A methionine stands out on this stretch of the target, an NYN domain-containing protein from Alphaproteobacteria. It is long, flexible and greasy, and it sits on a helix whose neighbouring side chains are partly oily and partly charged. NYN domains belong to a wider family that includes many RNA-cutting enzymes.

Target sequence: MNNLSGQDQIFRQDERVMVFIDGSNLYAAIRSLGFDFDYKKLLRYFRSQANLIRAYYFTALGDDQEYSPIRPLVDWLAYNGYAVVTKPIKEYVDPVTGHKRTKGNMDIEIAVDMMKLAPYYDHAVLFSGDGDFRSVVEVAQGQGKVVTVVSSLMTQPPMIADELRRQADYFIELNRIKEHLQRDVPQGAPGSNP

Starting binder sequence, an 86-residue minibinder: QSLIEELRRTIREFSPVSSEREKKIIELLEMFFQFLERNKSSGGGDSRQVRAFARLLIVLLKKFGGSHPKFFKEFIDVLKEIAKSQ

Predicted complex (target, then binder):
């Protein structure tokens, strides 16, 4: 079996790892793959492979008075070992195109934290396929960091941008780690994420 | 360099009226200034890293340009010059 990378040595036991999760990107990817993702197993995996310093989950949230399907997960993550970074979703009119757009993208927040926290990690794990992160990866690498990108070529369309995959030191295909991160028990069981 | 001074001056003029999202962009620009000063202090040898950081800022500024498109256009033009420099 290929482990998460096809190589047994992605992570070293003593290296400091920080995980940065682009929440909406990952949520879309695992839904597309039919993946009943276990966020508790994710933490256990990284703790078993390296010195996991912190796992960050970045997402924008809708209005507090409106239902958001991601909010139960966000609440669970906050109580179960994740550092959750949120901001409100906002609508605006693009001054160039005139179309309504939302400001729910967390790229700046992720980029700022990856660069600000660089002194405290040796290896960043980025859960996103967005090509806009290629330059973030390149900057981190220039600071002497290893960067692993986790996304999927097996969604339709592929969620991983080619330039991001090529820039990363390692790429992990989500569909190939499904058996390791798939929920073992029925949804709603005690201690499981929503 | 005159490009660095222009960026610093523009950040000072922009900061008093910026939104929360634009404050995050300012933070990123401040980190870029610190990176430039450190790179110059260590002998100025790693122009690839300076160019990579400039490209990162261009991508993010275009994506989150907001209510001040003229202001961000000037920054993007300066960053493009930096990204092309040797």

That methionine is M115 of the target. Along the same helix, target residues I108, A111 and V112 add to the greasy surface, and D107 and K116 bring charge. A second target helix runs alongside with S135, V136 and V139, plus the charged D132, R134 and E138. The starting binder covers this ground with its helices 2 and 3. L28 and M31 on helix 2 and F53, L56 and L60 on helix 3 face the oily part, while E27, R55 and K63 pair with target charges around it.

Every structure and every effect on binding described here is computed by a prediction model; none has been measured in a laboratory. Each mutant is built on the template, the best design so far, and replaces it only if it is predicted to do better.

## Mutant 1: L56F

This mutant is predicted to bind more weakly, so the template stays as it is. L56, on binder helix 3, touches target residues M115, S135, V136 and V139, which places it between the two target helices. The model cannot place F56 with confidence, and those contacts are no longer assured. The ring may simply be too bulky for the space a leucine fills.

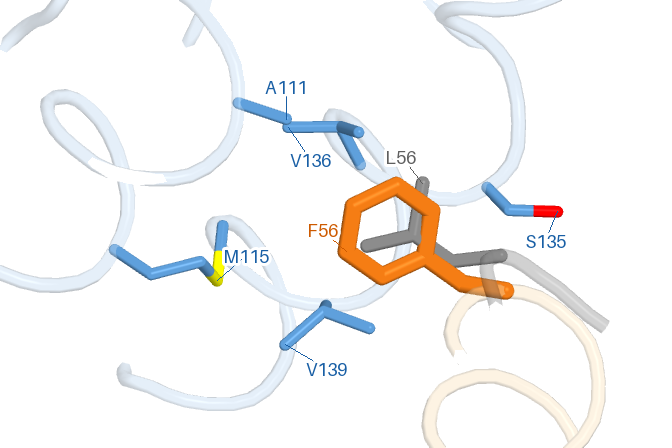
Close-up of L56F, with the old side chain in gray, the new one in orange and target residues A111, M115, S135, V136 and V139 in blue. The close-ups each come from a single predicted structure, whose polar contacts are dashed; the text counts only contacts that most of the models share.

## Mutant 2: L60F

The L60F mutation is predicted to boost binding by a large margin, and the mutant becomes the template. L60 lies one helical turn after L56 and rests on target residues I108 and A111. F60 keeps both and adds D107 and V136. The larger aromatic side chain probably covers more of the greasy surface. Nearby, binder K24 gains contact with I108 and E27 with V112, while L28 loses M115.

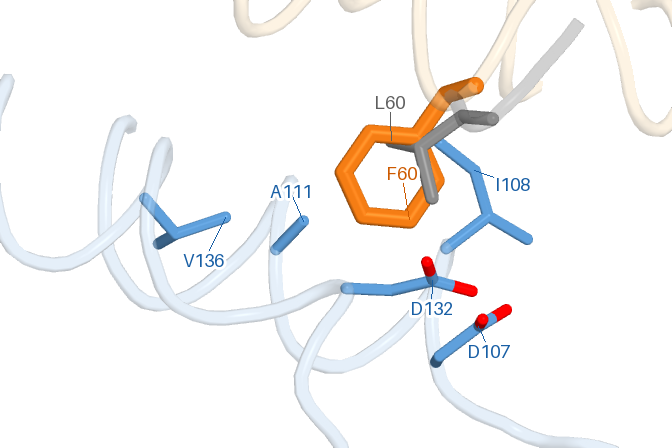
Close-up of L60F beside target residues D107, I108, A111, D132 and V136.

## Mutant 3: F53Y + F64I

Predicted binding is about level with the template, which is kept. On binder helix 3, Y53 touches target residue V139 just as F53 does. F64, near the end of that helix, rests on I108, and I64 holds no steady contact with the target. The lost contact has no visible cost here, but with two mutations together a small gain and a small loss could cancel out.

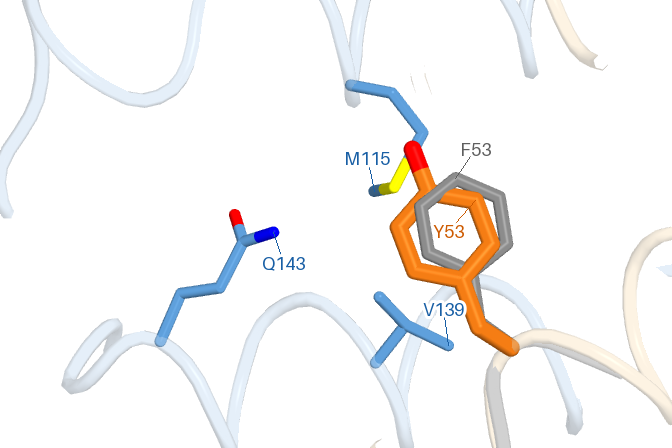
Close-up of F53Y beside target residues M115, V139 and Q143.

## Mutant 4: M31Y + L56Y

This pair is predicted to destabilize the complex severely, and the template is unchanged. M31 on binder helix 2 lies against target residues V112, M115 and K116, and L56 against M115, S135, V136 and V139. Neither tyrosine gets a confident position, so both sets of contacts around M115 are in doubt. Two bulkier, more polar side chains probably suit this oily centre poorly, though the mutant does not show which does more harm.

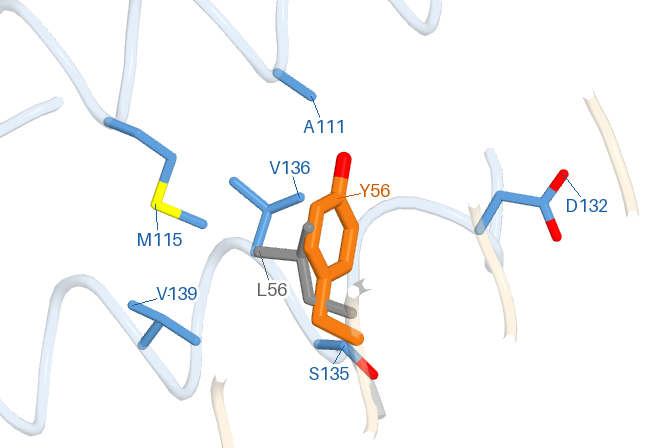
Close-up of L56Y beside target residues A111, M115, D132, S135, V136 and V139.

## Mutant 5: F35L

F35L is predicted to bind more tightly, a plain gain, and it is carried forward in the template. Residue 35 sits towards the end of binder helix 2, and neither the phenylalanine nor the leucine has a steady contact with the target. The contacts therefore do not explain the improvement.

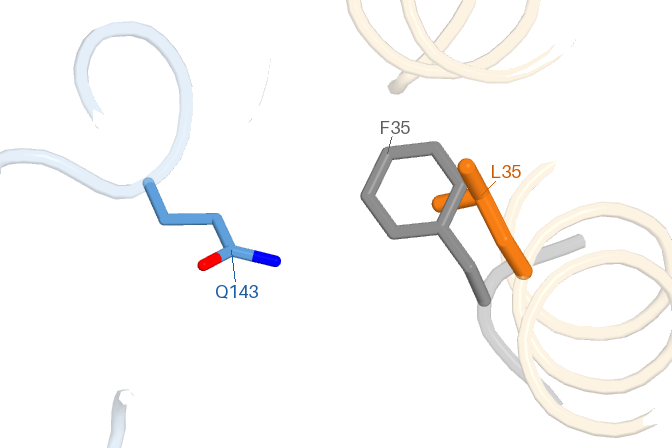
Close-up of F35L, with target residue Q143 drawn nearby.

## Mutant 6: A54V + F64Y

Together these mutations are predicted to stabilize the complex, again a plain gain, and both enter the template. In the current template F64 has no steady target contact. Y64 rests on target residues D107 and I108 and hydrogen-bonds to D107. A polar group on an aromatic ring plausibly suits a spot where an acid sits beside an oily residue. Residue 54 touches nothing on the target before or after, but its share of the gain is not separated from that of Y64. Some contacts are also given up, including a hydrogen bond from binder Q49 to the backbone of G142.

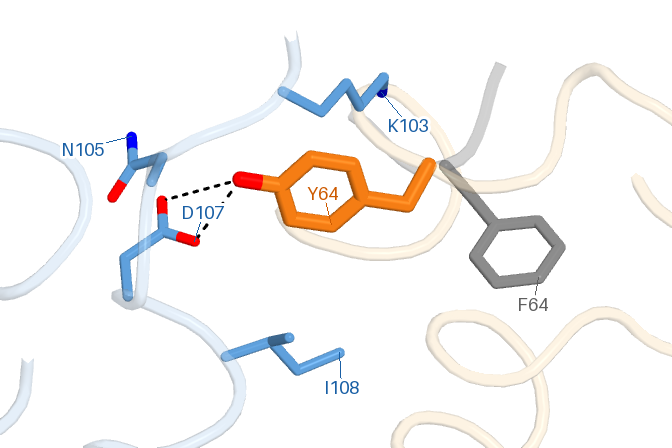
Close-up of F64Y beside target residues K103, N105, D107 and I108.

## Mutant 7: R21Q

Predicted binding hardly changes, and the template stays. R21, at the start of binder helix 2, hydrogen-bonds to the backbone of target residue N105 but also sits near K87, another positive charge. Q21 removes the clash of charges and keeps only faint contact with K87, N105 and I108. The relief and the loss may roughly balance.

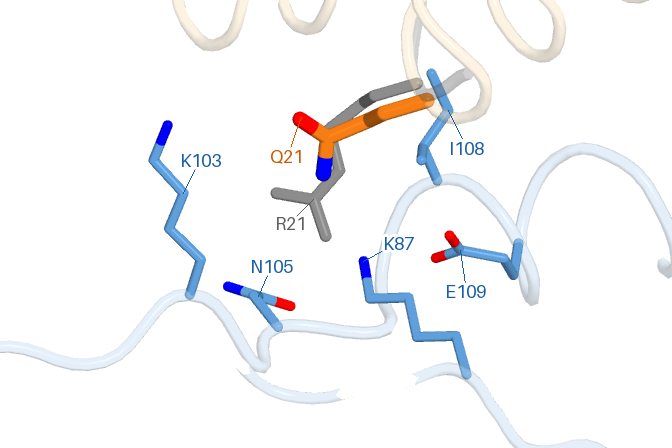
Close-up of R21Q beside target residues K87, K103, N105, I108 and E109.

## Mutant 8: F60V

This mutation is predicted to diminish binding drastically, so F60 remains in the template. F60 lies against target residues D107, I108, A111 and V136, whereas V60 makes only slight contact with I108. Valine is probably too small to span the surface the ring covers. New hydrogen bonds from binder Q49 to the backbone of G142 and from Y64 to N105 do not make up for it.

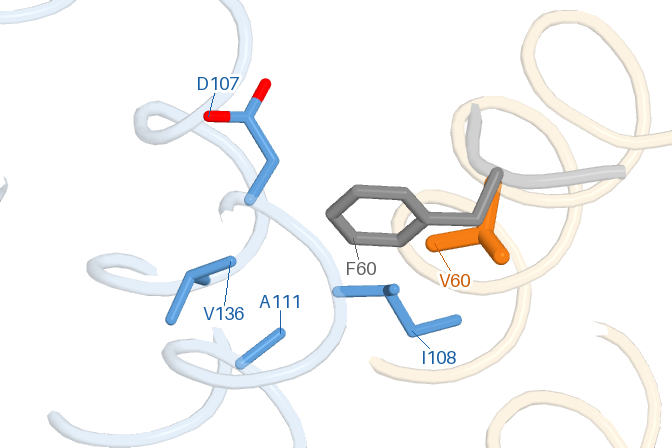
Close-up of F60V beside target residues D107, I108, A111 and V136.

## Mutant 9: V59M

V59M is predicted to leave binding essentially unchanged, and the template is kept. V59, on binder helix 3, touches target residue D132, and M59 does the same. The longer side chain reaches no new target residue. Q49 regains its hydrogen bond to the backbone of G142, with no clear benefit.

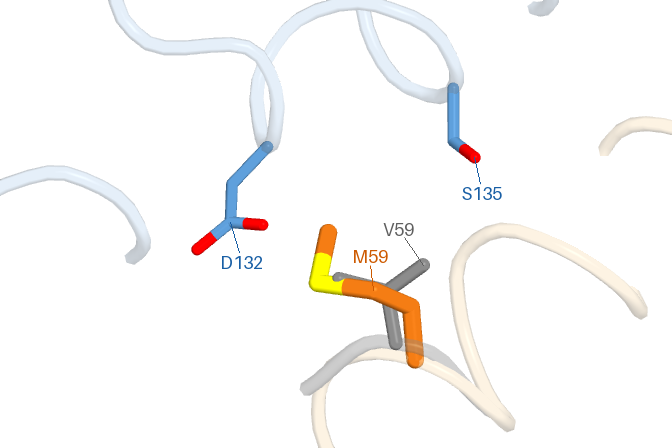
Close-up of V59M beside target residues D132 and S135.

## Mutant 10: L56I + Y64R

The double mutant is predicted to bind far more weakly, and neither mutation is kept. I56 still touches target residues S135, V136 and V139 but loses M115. R64 has no steady contact, so the hydrogen bond to D107 and the packing on D107 and I108 disappear. Arginine's positive charge might be expected to suit D107, yet the model shows no such pairing. Losses at both positions probably contribute, in unknown proportion.

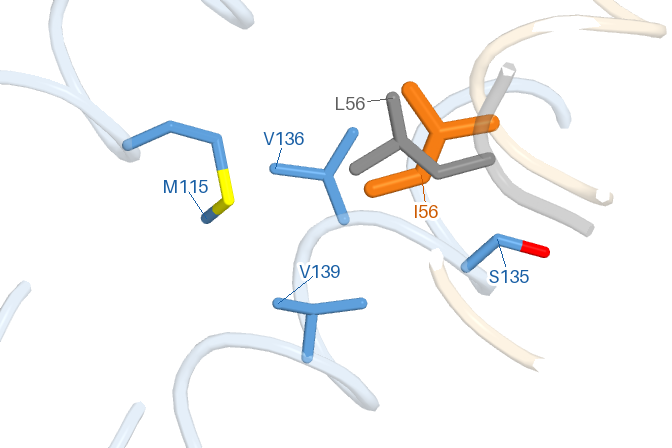
Close-up of L56I beside target residues M115, S135, V136 and V139.

## Mutant 11: F60L

Returning residue 60 to leucine is predicted to weaken binding, less severely than valine does, and the template keeps F60. L60 holds on to target residue I108 but loses D107, A111 and V136. Side-chain size is the likely reason, since phenylalanine, leucine and valine fall in that order both in bulk and in predicted binding.

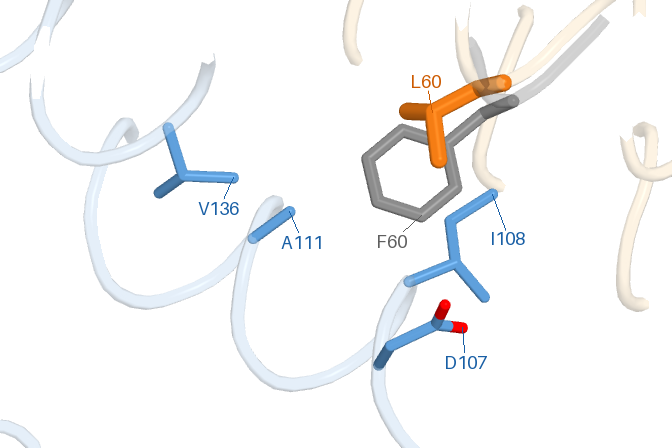
Close-up of F60L beside target residues D107, I108, A111 and V136.

## Mutant 12: I25V + F53W

This pair is predicted to bind more tightly, a plain gain, and both mutations join the template. W53 keeps the contact F53 has with target residue V139 and adds M115, probably because its aromatic surface is larger. On binder helix 2, V25 touches I108 only lightly where I25 rests on it firmly. The new contact at 53 is the more obvious source of the gain, but the two mutations are not tested apart here.

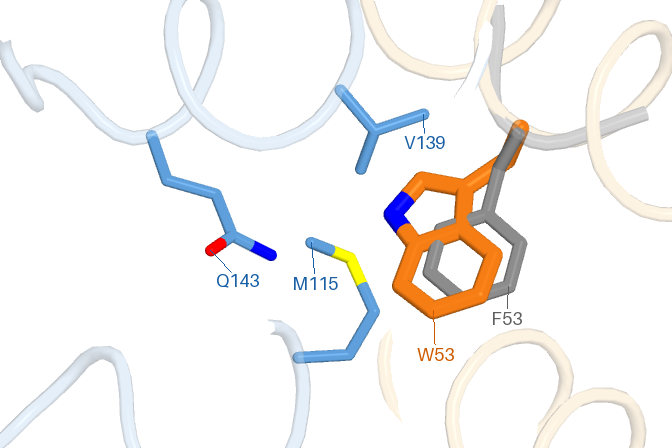
Close-up of F53W beside target residues M115, V139 and Q143.

## Mutant 13: K24F + L28W

These two mutations on binder helix 2 are predicted to destabilize the complex badly, and the template stays. F24 keeps K24's contacts with target residues I108 and V112 and adds E109. W28 touches A111 and V112 but gives up L28's contacts with I108 and M115. The bulk of the tryptophan may disturb its surroundings: binder E27 loses V112, Y64 loses its packing on D107, and R21 now also crowds K103, a like charge. The separate effects remain unknown.

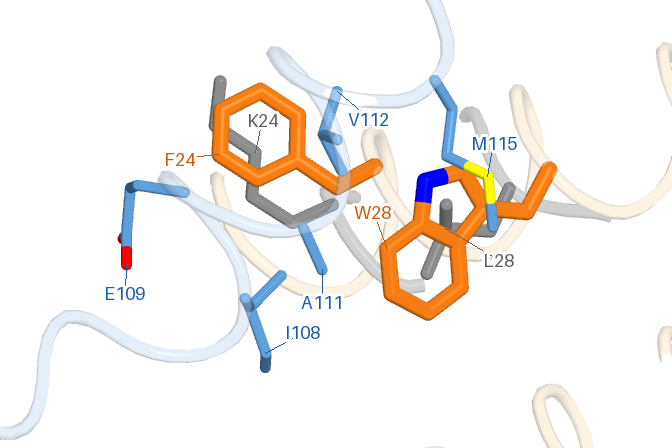
Close-up of K24F and L28W beside target residues I108, E109, A111, V112 and M115.

## Mutant 14: L28E + K63R

A large loss is predicted here too: the mutant binds far more weakly, and the template is unchanged. L28 rests on target residues I108, V112 and M115, and K63 forms salt bridges with D107 and D132. Neither E28 nor R63 is placed with confidence. A negative charge against an oily patch is likely to be unfavourable, but K63R may add to the damage even though it preserves the positive charge.

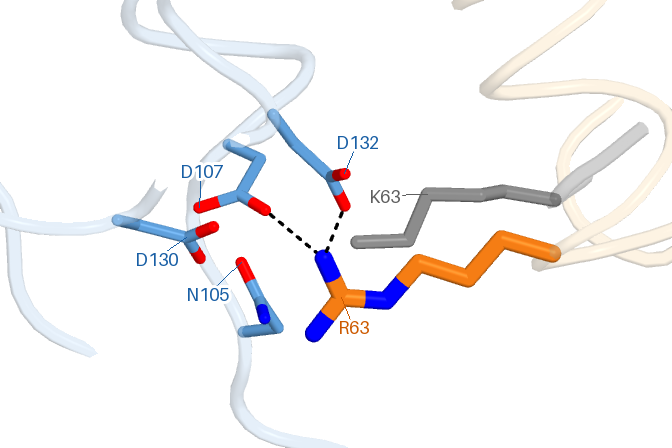
Close-up of K63R beside target residues N105, D107, D130 and D132.

## Mutant 15: R55Q

R55Q is predicted to be neutral for binding, and R55 stays in the template. This residue of binder helix 3 makes a salt bridge with target residue E138 but lies close to R134, a like charge. Q55 gives up the salt bridge and hydrogen-bonds to R134 instead. One favourable contact probably stands in for the other.

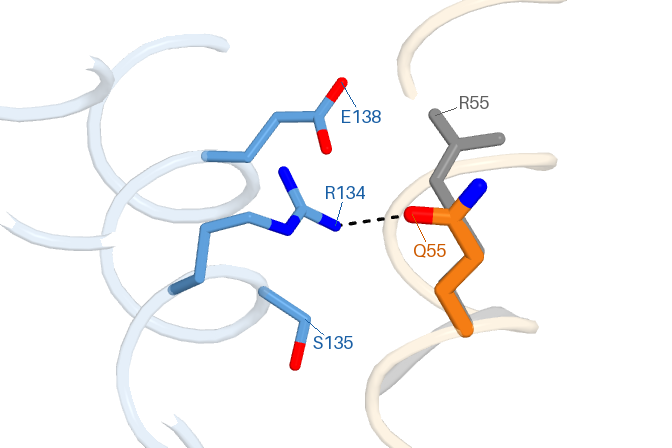
Close-up of R55Q beside target residues R134, S135 and E138.

## Mutant 16: W53I

W53I is predicted to diminish binding strongly, and the template keeps W53. The tryptophan touches target residues M115 and V139, while I53 reaches only V139. Binder L28 loses M115 as well. The smaller, non-aromatic side chain probably leaves M115 poorly covered, and extra contacts from Q49 to V139 and G142 do not compensate.

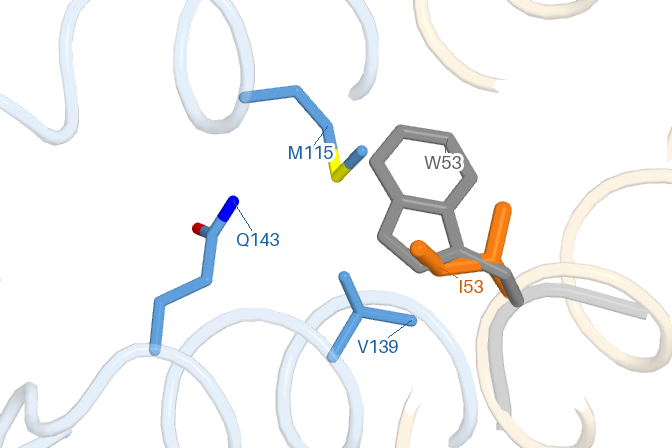
Close-up of W53I beside target residues M115, V139 and Q143.

## The final template

The best design is the I25V + F53W mutant, which also carries L60F, F35L, A54V and F64Y. It is predicted to bind far more tightly than the starting binder.

Final binder sequence: QSLIEELRRTIREFSPVSSEREKKVIELLEMFFQLLERNKSSGGGDSRQVRAWVRLLIVFLKKYGGSHPKFFKEFIDVLKEIAKSQ

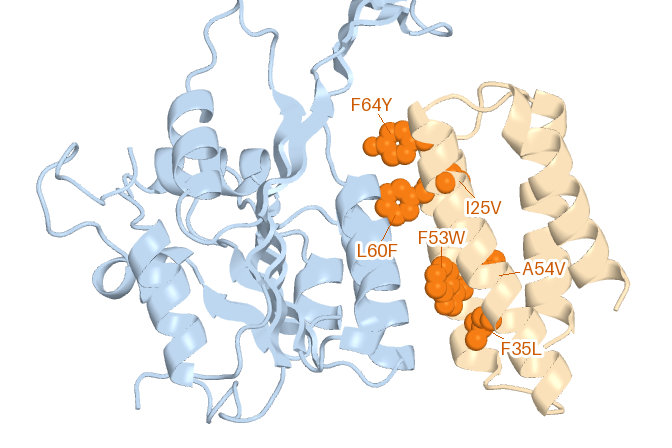
The whole final complex, with the target in pale blue, the binder in pale orange and the side chains that differ from the start as orange spheres.

## What this target wants from a binder

The predictions favor a greasy core ringed by matched charges. The clearest lesson is at binder position 60, where phenylalanine spans I108, A111 and V136, and smaller side chains do worse. Position 53 favors a broad aromatic that reaches both M115 and V139; tryptophan is clearly preferred to isoleucine, while its edge over phenylalanine was seen only alongside I25V.

Position 56 favors leucine. Phenylalanine is worse there on its own, and tyrosine and isoleucine appear only in pairs that fail. Leucine at 28 and methionine at 31 also look well suited to the surface around M115, but their replacements too were tried only in pairs.

Around the core, a lysine at 63 answers D107 and D132, and a tyrosine at 64 can both hydrogen-bond to D107 and rest on I108. The support for each comes from paired mutations, so it is less certain. E27 pairs with K116 throughout and was never varied. Positions 21, 55 and 59 tolerate the single changes tried.

What to avoid, on these predictions, is a small side chain at 60, a non-aromatic one at 53 and extra bulk at 56. A charge facing the oily patch at 28 is a likely risk too. F35L is a reminder that a residue without steady target contact can still matter, for reasons the contacts do not reveal.